Client: The target is the chalcone isomerase domain-containing protein from Tepidiphilus, possibly a single domain of it. The binder is a 65-residue minibinder.
Target sequence: MNTLRRWMLILCGLSCFGSLAWGGEGQGEFAPTLEREGQVLVRNGSGVRTRLVFDVYAIALYLPQRAETAEAALSSPPPRVIAIRLLRRLDGRTFVEALWEGLEKNHAPDALAPFRDPLARLRAAMAAAGEMKAGTAVEITENLHGETSILVDGQALMEPVREPGFFPVLLAIWLGPSPAQESLKGALVGR
Starting binder sequence: MSPAEQTYQEILAAFRAKRAAGGTRAELEAEFLRNWDRSARENGDFTAEDEEIMFRAHRELFGPQ

Folding the sequences together gives this model.
Amino acid sequence: MNTLRRWMLILCGLSCFGSLAWGGEGQGEFAPTLEREGQVLVRNGSGVRTRLVFDVYAIALYLPQRAETAEAALSSPPPRVIAIRLLRRLDGRTFVEALWEGLEKNHAPDALAPFRDPLARLRAAMAAAGEMKAGTAVEITENLHGETSILVDGQALMEPVREPGFFPVLLAIWLGPSPAQESLKGALVGR
Amino acid sequence: MSPAEQTYQEILAAFRAKRAAGGTRAELEAEFLRNWDRSARENGDFTAEDEEIMFRAHRELFGPQ
Repeated sequence: MNTLRRWMLILCGLSCFGSLAWGGEGQGEFAPTLEREGQVLVRNGSGVRTRLVFDVYAIALYLPQRAETAEAALSSPPPRVIAIRLLRRLDGRTFVEALWEGLEKNHAPDALAPFRDPLARLRAAMAAAGEMKAGTAVEITENLHGETSILVDGQALMEPVREPGFFPVLLAIWLGPSPAQESLKGALVGR
Repeated sequence: MSPAEQTYQEILAAFRAKRAAGGTRAELEAEFLRNWDRSARENGDFTAEDEEIMFRAHRELFGPQ
């Protein structure tokens, strides 16, 4: 099965909510720092995920210390944050299908096996979330205990993932050997 | 409507809106071609169908009148 079903789902997210003006939906700039669990995280980098002619989402990576390579970022200690702002309306199934393709391109099946259950929960929760508007904030956070939380506009999408190592499994979608977008991989490490 | 046809129609709508907002044909064609080139170079899941969609959209938006 090819990737063409993803394009249909991306199109379903293109409703007329101001996004037809192109150039983004009044999103703010990502803050240069965040505080999590008493620690100041620095914005390691940020960029825009694009597909064909569309700006899909803006994304930033926050780490406890500057990482200049994808490898350093993937091995950085918690806390860590991936902050995403949608630049256009998307159905939750569209978003998760893109994430799944990224997971499968960057991990052998054996590497994903320990996370089979939390990945299934993520897929179901994103599908059930339905349509997400331009400007929706998605935040993926690894806490000091290695647990991963996913918030949509500040609301928990699902129960935290307790399995350690889930955050870097997701992060590899952008920073792995087959990243979602090569220029975005560079941008997230400050290039 | 098929997923590919929906994508095609959305691309047309987006660029027609940019034209109505004051974009020139030359500026918009340059933007379109940069987006096409970026997708083909950077995205490992850019498919032959994606390229056909871009080819069709380019011809419709910027082809000979």
Where do they meet?

Consultant: The target's central stretch is Arg49 to Phe54: two arginines and Thr50, then greasy Leu52, Val53 and Phe54. Around it lie Arg88, Glu101, Gln181 and Ser183. On the binder, Ile11 and Phe15 (helix 1), Phe32 and Asn35 (helix 2) and Met54 (helix 3) all touch Val53. Asp45 and Asp50 form salt bridges with Arg51. Both structures and outcomes here come from a prediction model, not from measurement, and real binding may differ.

Client: Start with a double variant, Phe15 to Arg plus Asn35 to Arg. Both old residues rest against target Val53. What verdict would you give it for binding?

Consultant: Strongly unfavourable; predicted binding falls far below the starting design, which stays the incumbent. The model cannot place either arginine with confidence. Two positive charges probably suit greasy Val53 poorly, though the pair cannot show which mutation hurts more.

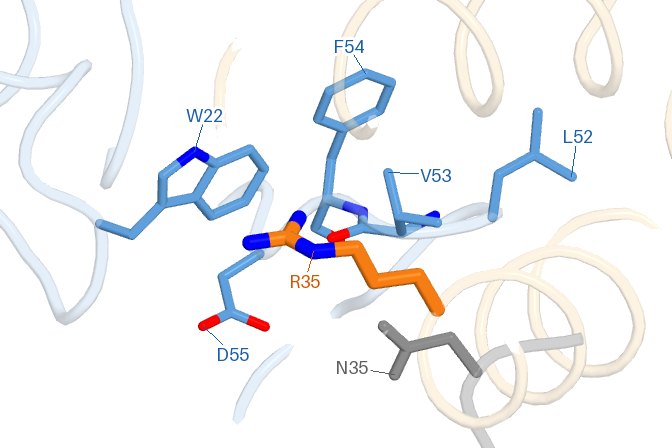
Asn35 to Arg on the binder, near target Leu52, Val53 and Phe54; old side chain gray, new one orange, target residues blue. The close-ups each come from a single predicted structure, whose polar contacts are dashed; only those that persist from model to model count as bonds in the text.

Client: Next, Arg38 to Glu, in helix 2. Arg38 hydrogen-bonds to target Thr50 and lies against it. How does the variant stack up against the incumbent?

Consultant: Behind it, by prediction, so the incumbent stays. Glu38 has no lasting contact with the target. The likely cost is the lost Thr50 interaction, which the shorter, oppositely charged side chain does not replace.

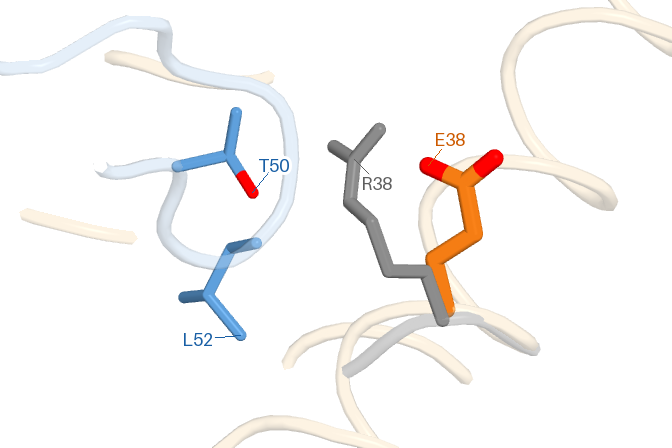
Arg38 to Glu on the binder, with target Thr50 and Leu52.

Client: Try Arg38 to Phe together with Ala17 to Gln. Ala17, in helix 1, has no lasting target contact. Would the complex be more or less stable?

Consultant: Less stable, the model expects, and the incumbent holds. Gln17 still touches nothing lasting. Phe38 leaves Thr50 for target Gln181, the pose shifts, and binder Glu42 loses its hydrogen bond to Ser183. Phenylalanine cannot replace arginine's polar contact, a plausible reason, but the two mutations are not separated.

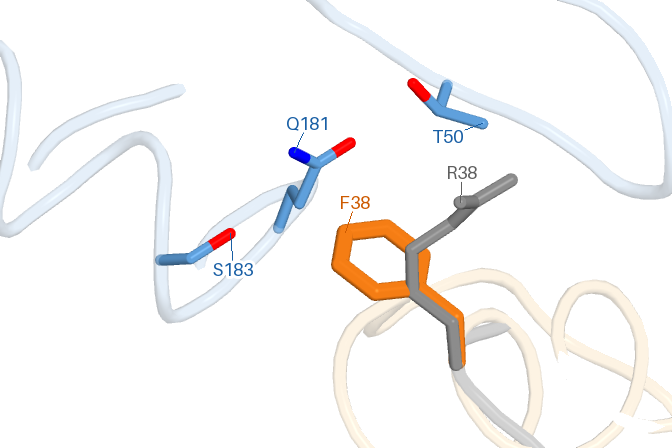
Arg38 to Phe on the binder, with target Thr50, Gln181 and Ser183.

Client: Now the loop after helix 2: Asn43 to Asp with Asp45 to Glu. Asn43 only grazes target Arg49, Arg51 and Ala180. Asp45 pairs with Arg51 but sits near Glu101, a like charge. Would this raise or lower binding?

Consultant: Raise it, most likely; the double variant is predicted better and becomes the incumbent. Asp43 now forms salt bridges with both Arg49 and Arg51, while Glu45 pairs with Arg49, still close to Glu101. The pose shifts, adding backbone hydrogen bonds from Glu42 to Glu182 and Gly44 to Ala180, though Glu10 loses touch with Phe54. Added negative charge facing two arginines is the likely benefit, shared between the mutations.

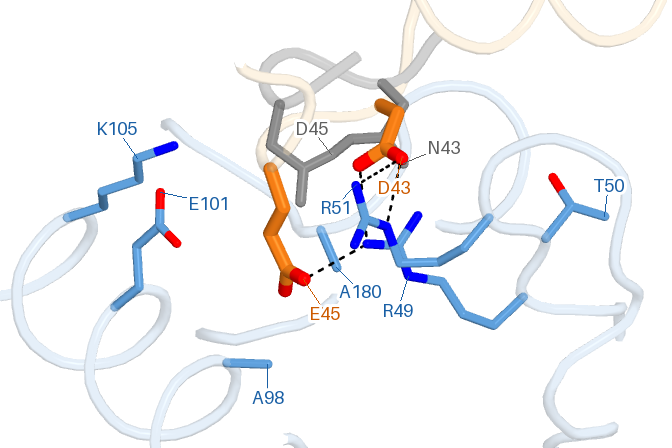
Asn43 to Asp and Asp45 to Glu on the binder, with target Arg49, Arg51, Glu101 and Ala180.

Client: In the new incumbent, take Ile11 to Pro, in helix 1. Ile11 covers target Val53 and Phe54. Is the variant a stronger binder or a weaker one?

Consultant: A much weaker one, by prediction; the incumbent stays. The model gives no trustworthy placement for Pro11. Proline tends to disrupt helices, so the damage may reach beyond the lost greasy contact.

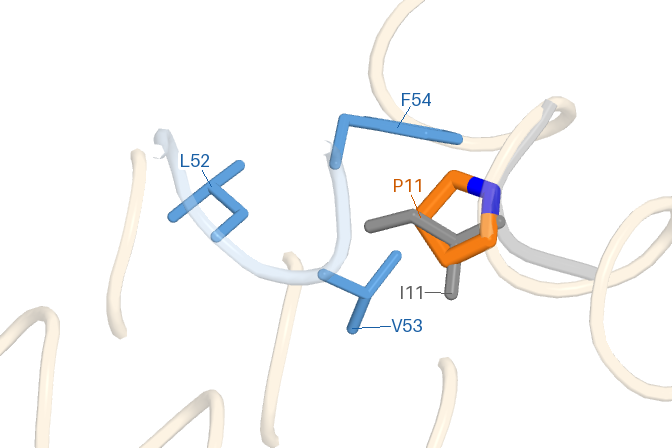
Ile11 to Pro on the binder, with target Leu52, Val53 and Phe54.

Client: Asp50 to Tyr, in helix 3. Asp50 has a salt bridge with target Arg51 and also touches Leu52. Is it true that binding would be unaffected?

Consultant: No, binding is predicted to drop sharply, and the incumbent is kept. Tyr50 still covers Leu52, and Glu45 now leans on Glu101, but the salt bridge is gone. Neutral tyrosine cannot supply the charge that Arg51 was paired with, which probably matters here.

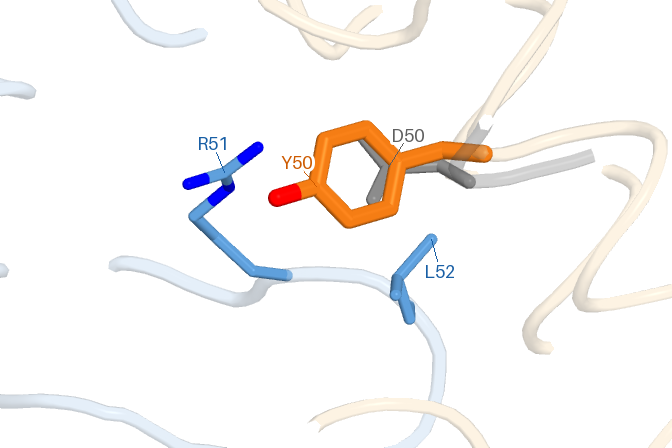
Asp50 to Tyr on the binder, with target Arg51 and Leu52.

Client: Pro3 to Leu, near the start of helix 1, where Pro3 makes no lasting target contact. Your verdict?

Consultant: Neutral; predicted binding is flat, and the incumbent is retained. The pose shifts, yet Leu3 makes no lasting contact either, consistent with a position outside the interface.

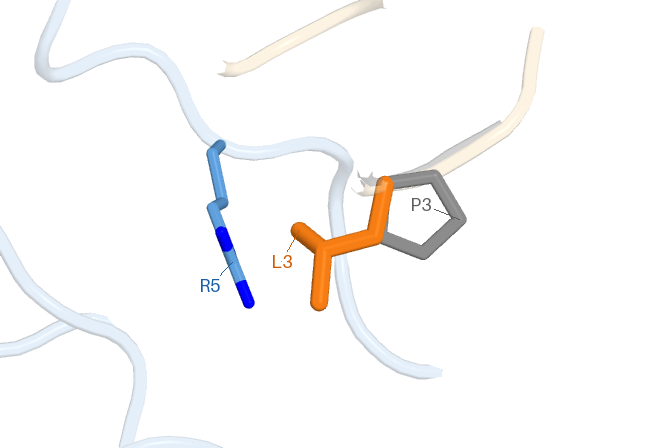
Pro3 to Leu on the binder, with target Arg5.

Client: Met54 to Tyr, in helix 3. Met54 lies over target Leu52 and Val53. How does this variant compare with the incumbent?

Consultant: Behind it, on the model's ranking; the incumbent stays. Tyr54 keeps both neighbours and adds a hydrogen bond to Leu52's backbone. Asn35 gains one there too, but Ser39 loses its own, and Glu42 moves off Gln181. Bulkier tyrosine may disturb the fit, though the contacts explain the result only partly.

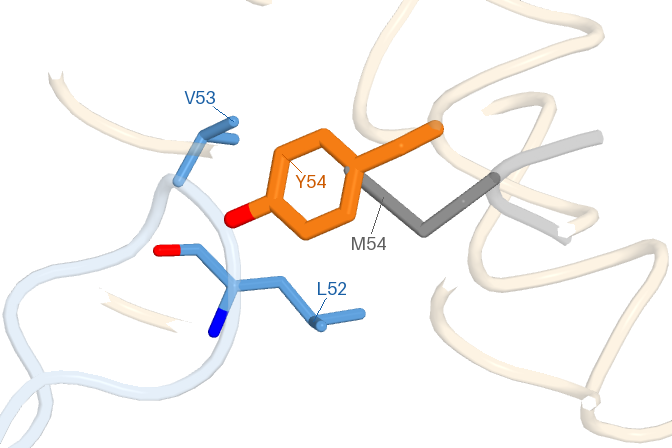
Met54 to Tyr on the binder, with target Leu52 and Val53.

Client: Glu10 to Leu plus Gly44 to Glu. Glu10 has a salt bridge with target Arg88. Gly44's backbone hydrogen-bonds to Lys105 and to the backbone of Ala180. More stable, or less?

Consultant: Much less stable, as modelled, so the incumbent holds. Leu10 reaches Phe54 but gives up the charge pairing. Glu44 gains a salt bridge with Lys105 while both backbone hydrogen bonds disappear. Ser39 and Glu42 also lose contacts, with Leu52 and Gln181. One new charge pair apparently does not make up for all this, but the blame cannot be divided.

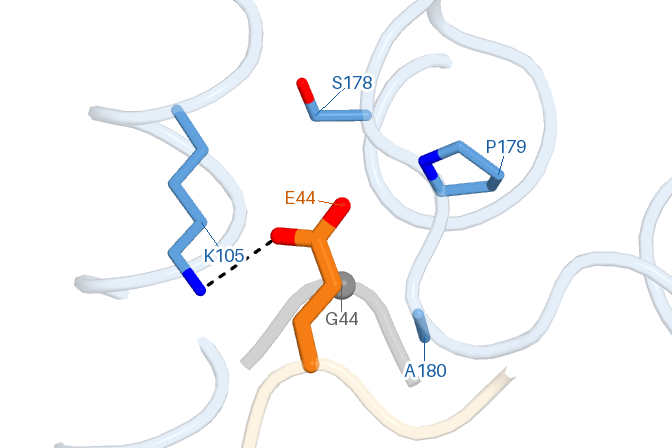
Gly44 to Glu on the binder, with target Lys105, Pro179 and Ala180.

Client: Glu42 to His plus Asp43 to Asn. Glu42 touches target Gln181, Glu182 and Ser183, with hydrogen bonds to the last two. Asp43 pairs with Arg49 and Arg51. Would binding rise or fall?

Consultant: Fall, most likely; the variant is predicted worse and the incumbent stays. His42 only brushes Gln181, Asn43 holds nothing firmly, and Gly44's backbone hydrogen bonds go as the pose shifts. Neutral asparagine cannot form Asp43's salt bridges, one likely cost, but the mutations came together.

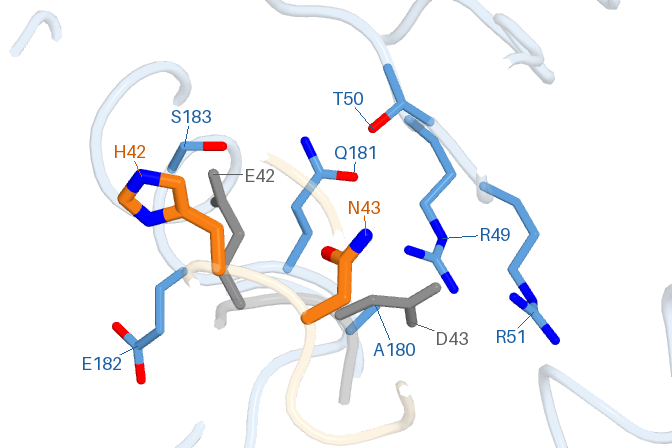
Glu42 to His and Asp43 to Asn on the binder, with target Arg49, Arg51, Gln181 and Ser183.

Client: Back to Asp50, now to Glu. The old residue still pairs with Arg51 and touches Leu52. Stronger or weaker than the incumbent?

Consultant: Far weaker, by prediction, leaving the incumbent in place. Glu50 keeps the Arg51 salt bridge but leaves Leu52. The pose shifts, and the backbone hydrogen bonds of Glu42 and Gly44 are lost, despite small gains from Asn35 and Ser39 around Leu52 and Val53. So charge alone seems insufficient; the longer side chain may not fit.

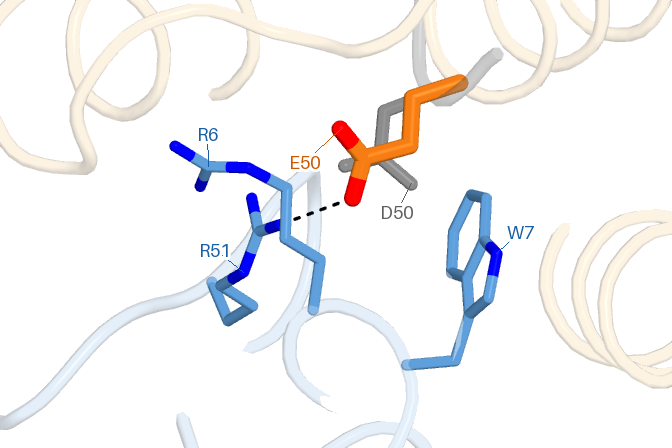
Asp50 to Glu on the binder, with target Arg6, Trp7 and Arg51.

Client: Asn35 to Tyr, in helix 2, where Asn35 rests on target Val53. Would this leave binding unaffected?

Consultant: Yes, essentially unaffected, the model suggests; the incumbent is kept. Tyr35 spreads over Thr50, Leu52, Val53 and Asp55, with a hydrogen bond to Asp55. However, the pose shifts and Arg38 loses its hydrogen bond to Thr50. Those changes may cancel.

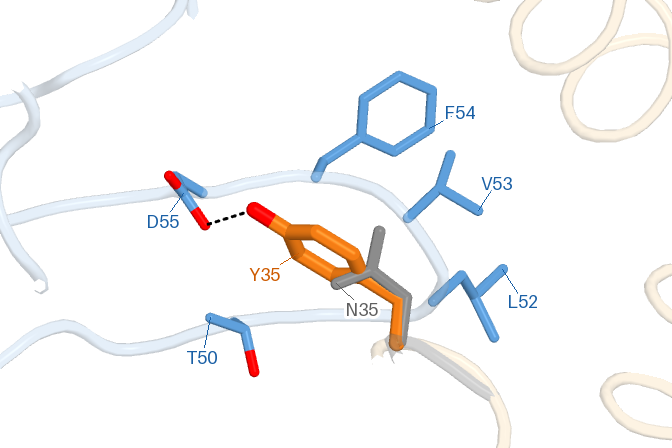
Asn35 to Tyr on the binder, with target Thr50, Leu52, Val53 and Asp55.

Client: Ala14 to Lys plus Gly44 to Pro. Ala14 just grazes target Phe54; Gly44 has its backbone hydrogen bonds to Lys105 and Ala180. Your verdict?

Consultant: Strongly unfavourable; predicted binding goes well down, and the incumbent stays. Lys14 gains contact with Phe54 and a hydrogen bond to Val53's backbone. Pro44 holds nothing, and neighbouring Glu42 loses Gln181 and Glu182. Proline's backbone is less able to hydrogen-bond, a likely factor, though the pair leaves each mutation's share open.

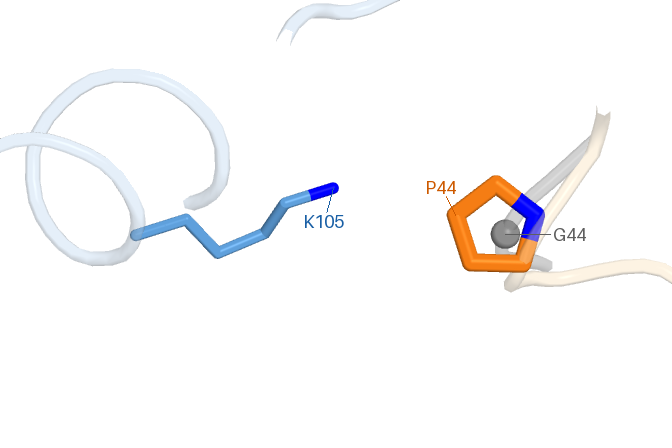
Gly44 to Pro on the binder, with target Lys105.

Client: Gly44 to Asn, alone. The same backbone hydrogen bonds are at stake. How does it stack up?

Consultant: Ahead of the incumbent, by prediction, so it takes over that role. Asn44 keeps both backbone hydrogen bonds, and its side chain adds others to Pro179's backbone and to Glu182. Glu10 regains Phe54 and Glu45 touches Glu101, while Ser39 loses its hydrogen bond to Leu52. A small polar side chain seems to suit this polar spot.

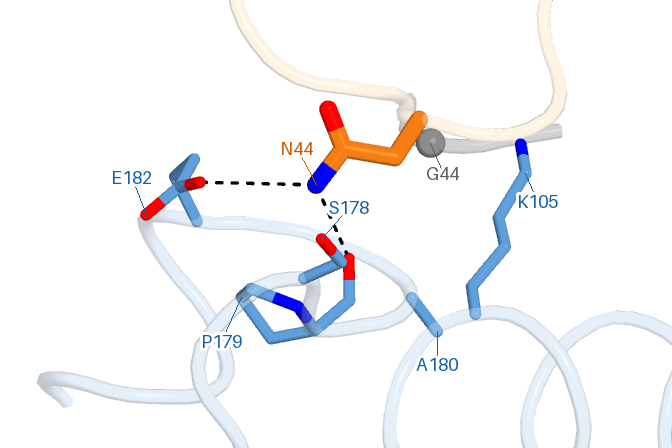
Gly44 to Asn on the binder, with target Lys105, Pro179, Ala180 and Glu182.

Client: In this incumbent, Arg38 to Thr. Arg38 touches and hydrogen-bonds to Thr50, and also hydrogen-bonds to Leu52's backbone. More or less stable?

Consultant: Less stable, the model expects; the incumbent remains. Thr38 scarcely meets Thr50. Ile11 and Ser39 pick up contacts with Leu52, but Glu42 leaves Gln181. Threonine is probably too short to replace arginine's reach.

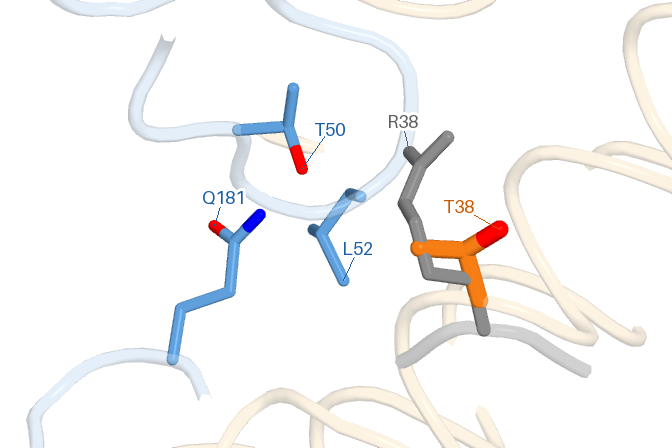
Arg38 to Thr on the binder, with target Thr50, Leu52 and Gln181.

Client: Asn35 to Leu plus Asn44 to Met. Asn35 rests on Val53; Asn44 has backbone hydrogen bonds to Lys105 and Ala180, and side-chain ones to Pro179 and Glu182. Raise or lower?

Consultant: Lower it, most likely, and by a lot; the incumbent stays. Leu35 still meets Val53. Met44 keeps the backbone hydrogen bonds and touches Pro179 and Ala180, but its nonpolar side chain cannot hydrogen-bond as asparagine's does. Glu42 also loses contacts with Gln181, Glu182 and Ser183. Asn44's loss is a likely contributor, not a proven one.

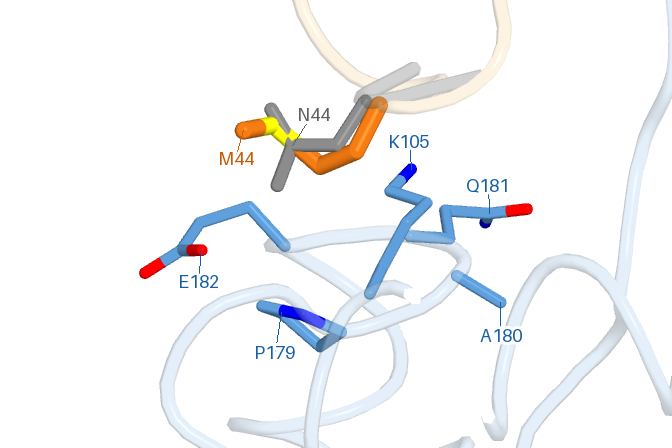
Asn44 to Met on the binder, with target Lys105, Pro179, Ala180 and Glu182.

Client: Glu42 to Phe, at the end of helix 2. Glu42 touches Gln181, Glu182 and Ser183, hydrogen-bonding to the last two. Stronger or weaker?

Consultant: Weaker, by prediction; the incumbent holds. Phe42 keeps the backbone hydrogen bond to Glu182 and touches Ser183, but the side-chain hydrogen bonds vanish. Ser39 regains Leu52, while Glu10 loses Arg89. Nonpolar phenylalanine probably suits this polar patch poorly.

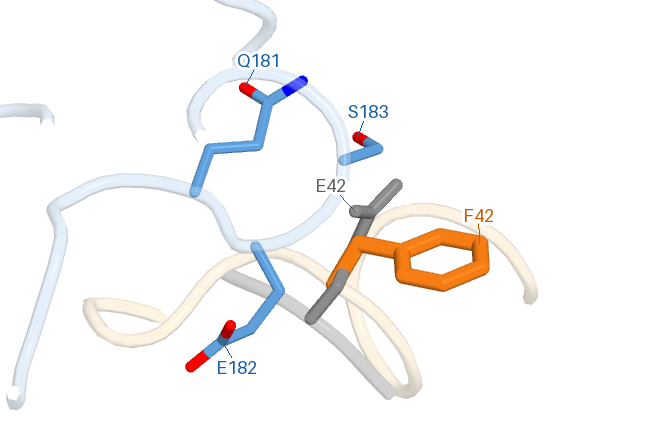
Glu42 to Phe on the binder, with target Gln181, Glu182 and Ser183.

Client: And Glu42 to Leu, with the same contacts at stake. Would binding be unaffected?

Consultant: No, it is predicted to drop sharply, so the incumbent stands. Leu42 keeps the backbone hydrogen bond and touches Glu182, but loses Ser183 and Gln181. Glu10 also loses Arg89, and Glu45 leaves Glu101. As with phenylalanine, the missing polar side chain is the likely problem; why leucine fares worse is unclear.

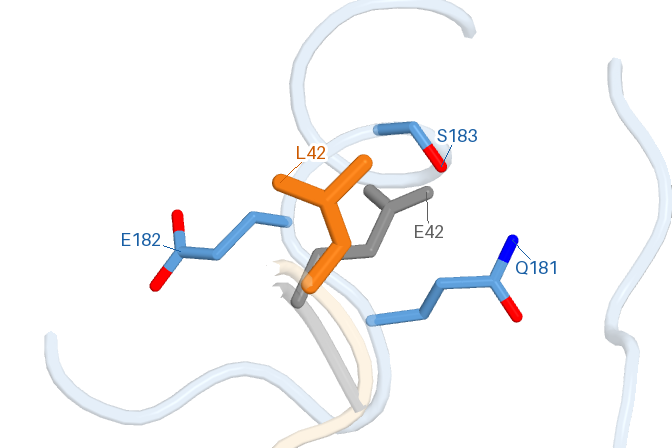
Glu42 to Leu on the binder, with target Gln181, Glu182 and Ser183.

Client: So which design finishes best?

Consultant: The one carrying Asn43 to Asp, Gly44 to Asn and Asp45 to Glu, predicted to be far better than the start.
Final binder sequence: MSPAEQTYQEILAAFRAKRAAGGTRAELEAEFLRNWDRSAREDNEFTAEDEEIMFRAHRELFGPQ

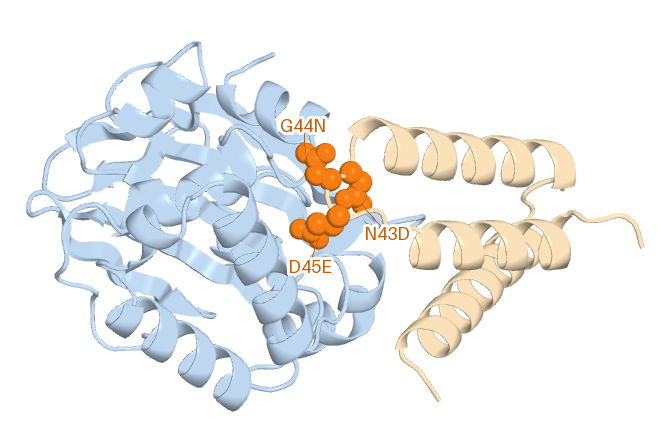
The whole final complex, target pale blue and binder pale orange, with the changed side chains as orange spheres.

Client: What does this target want from a binder?

Consultant: The predictions favor acids facing Arg49 and Arg51. Asp50 has the clearest case: tyrosine loses the charge, glutamate loses Leu52, and both fare far worse. Asp43 and Glu45 look helpful, but their evidence comes from paired mutations. At 44, a small polar asparagine is favored on its own; glutamate, proline and methionine all fare badly, though always with a partner mutation.

Glu42 should stay polar and acidic for Ser183 and its neighbours, since phenylalanine and leucine each cost binding. Arg38 should stay too: glutamate and threonine lose its hold on Thr50, as does phenylalanine in a pair. Against Leu52, Val53 and Phe54, the predictions favor greasy side chains such as Ile11 and Met54, and warn against proline at 11 or tyrosine at 54. Arginines at 15 and 35 together are best avoided, while position 35 tolerates tyrosine. Position 3 seems free to vary.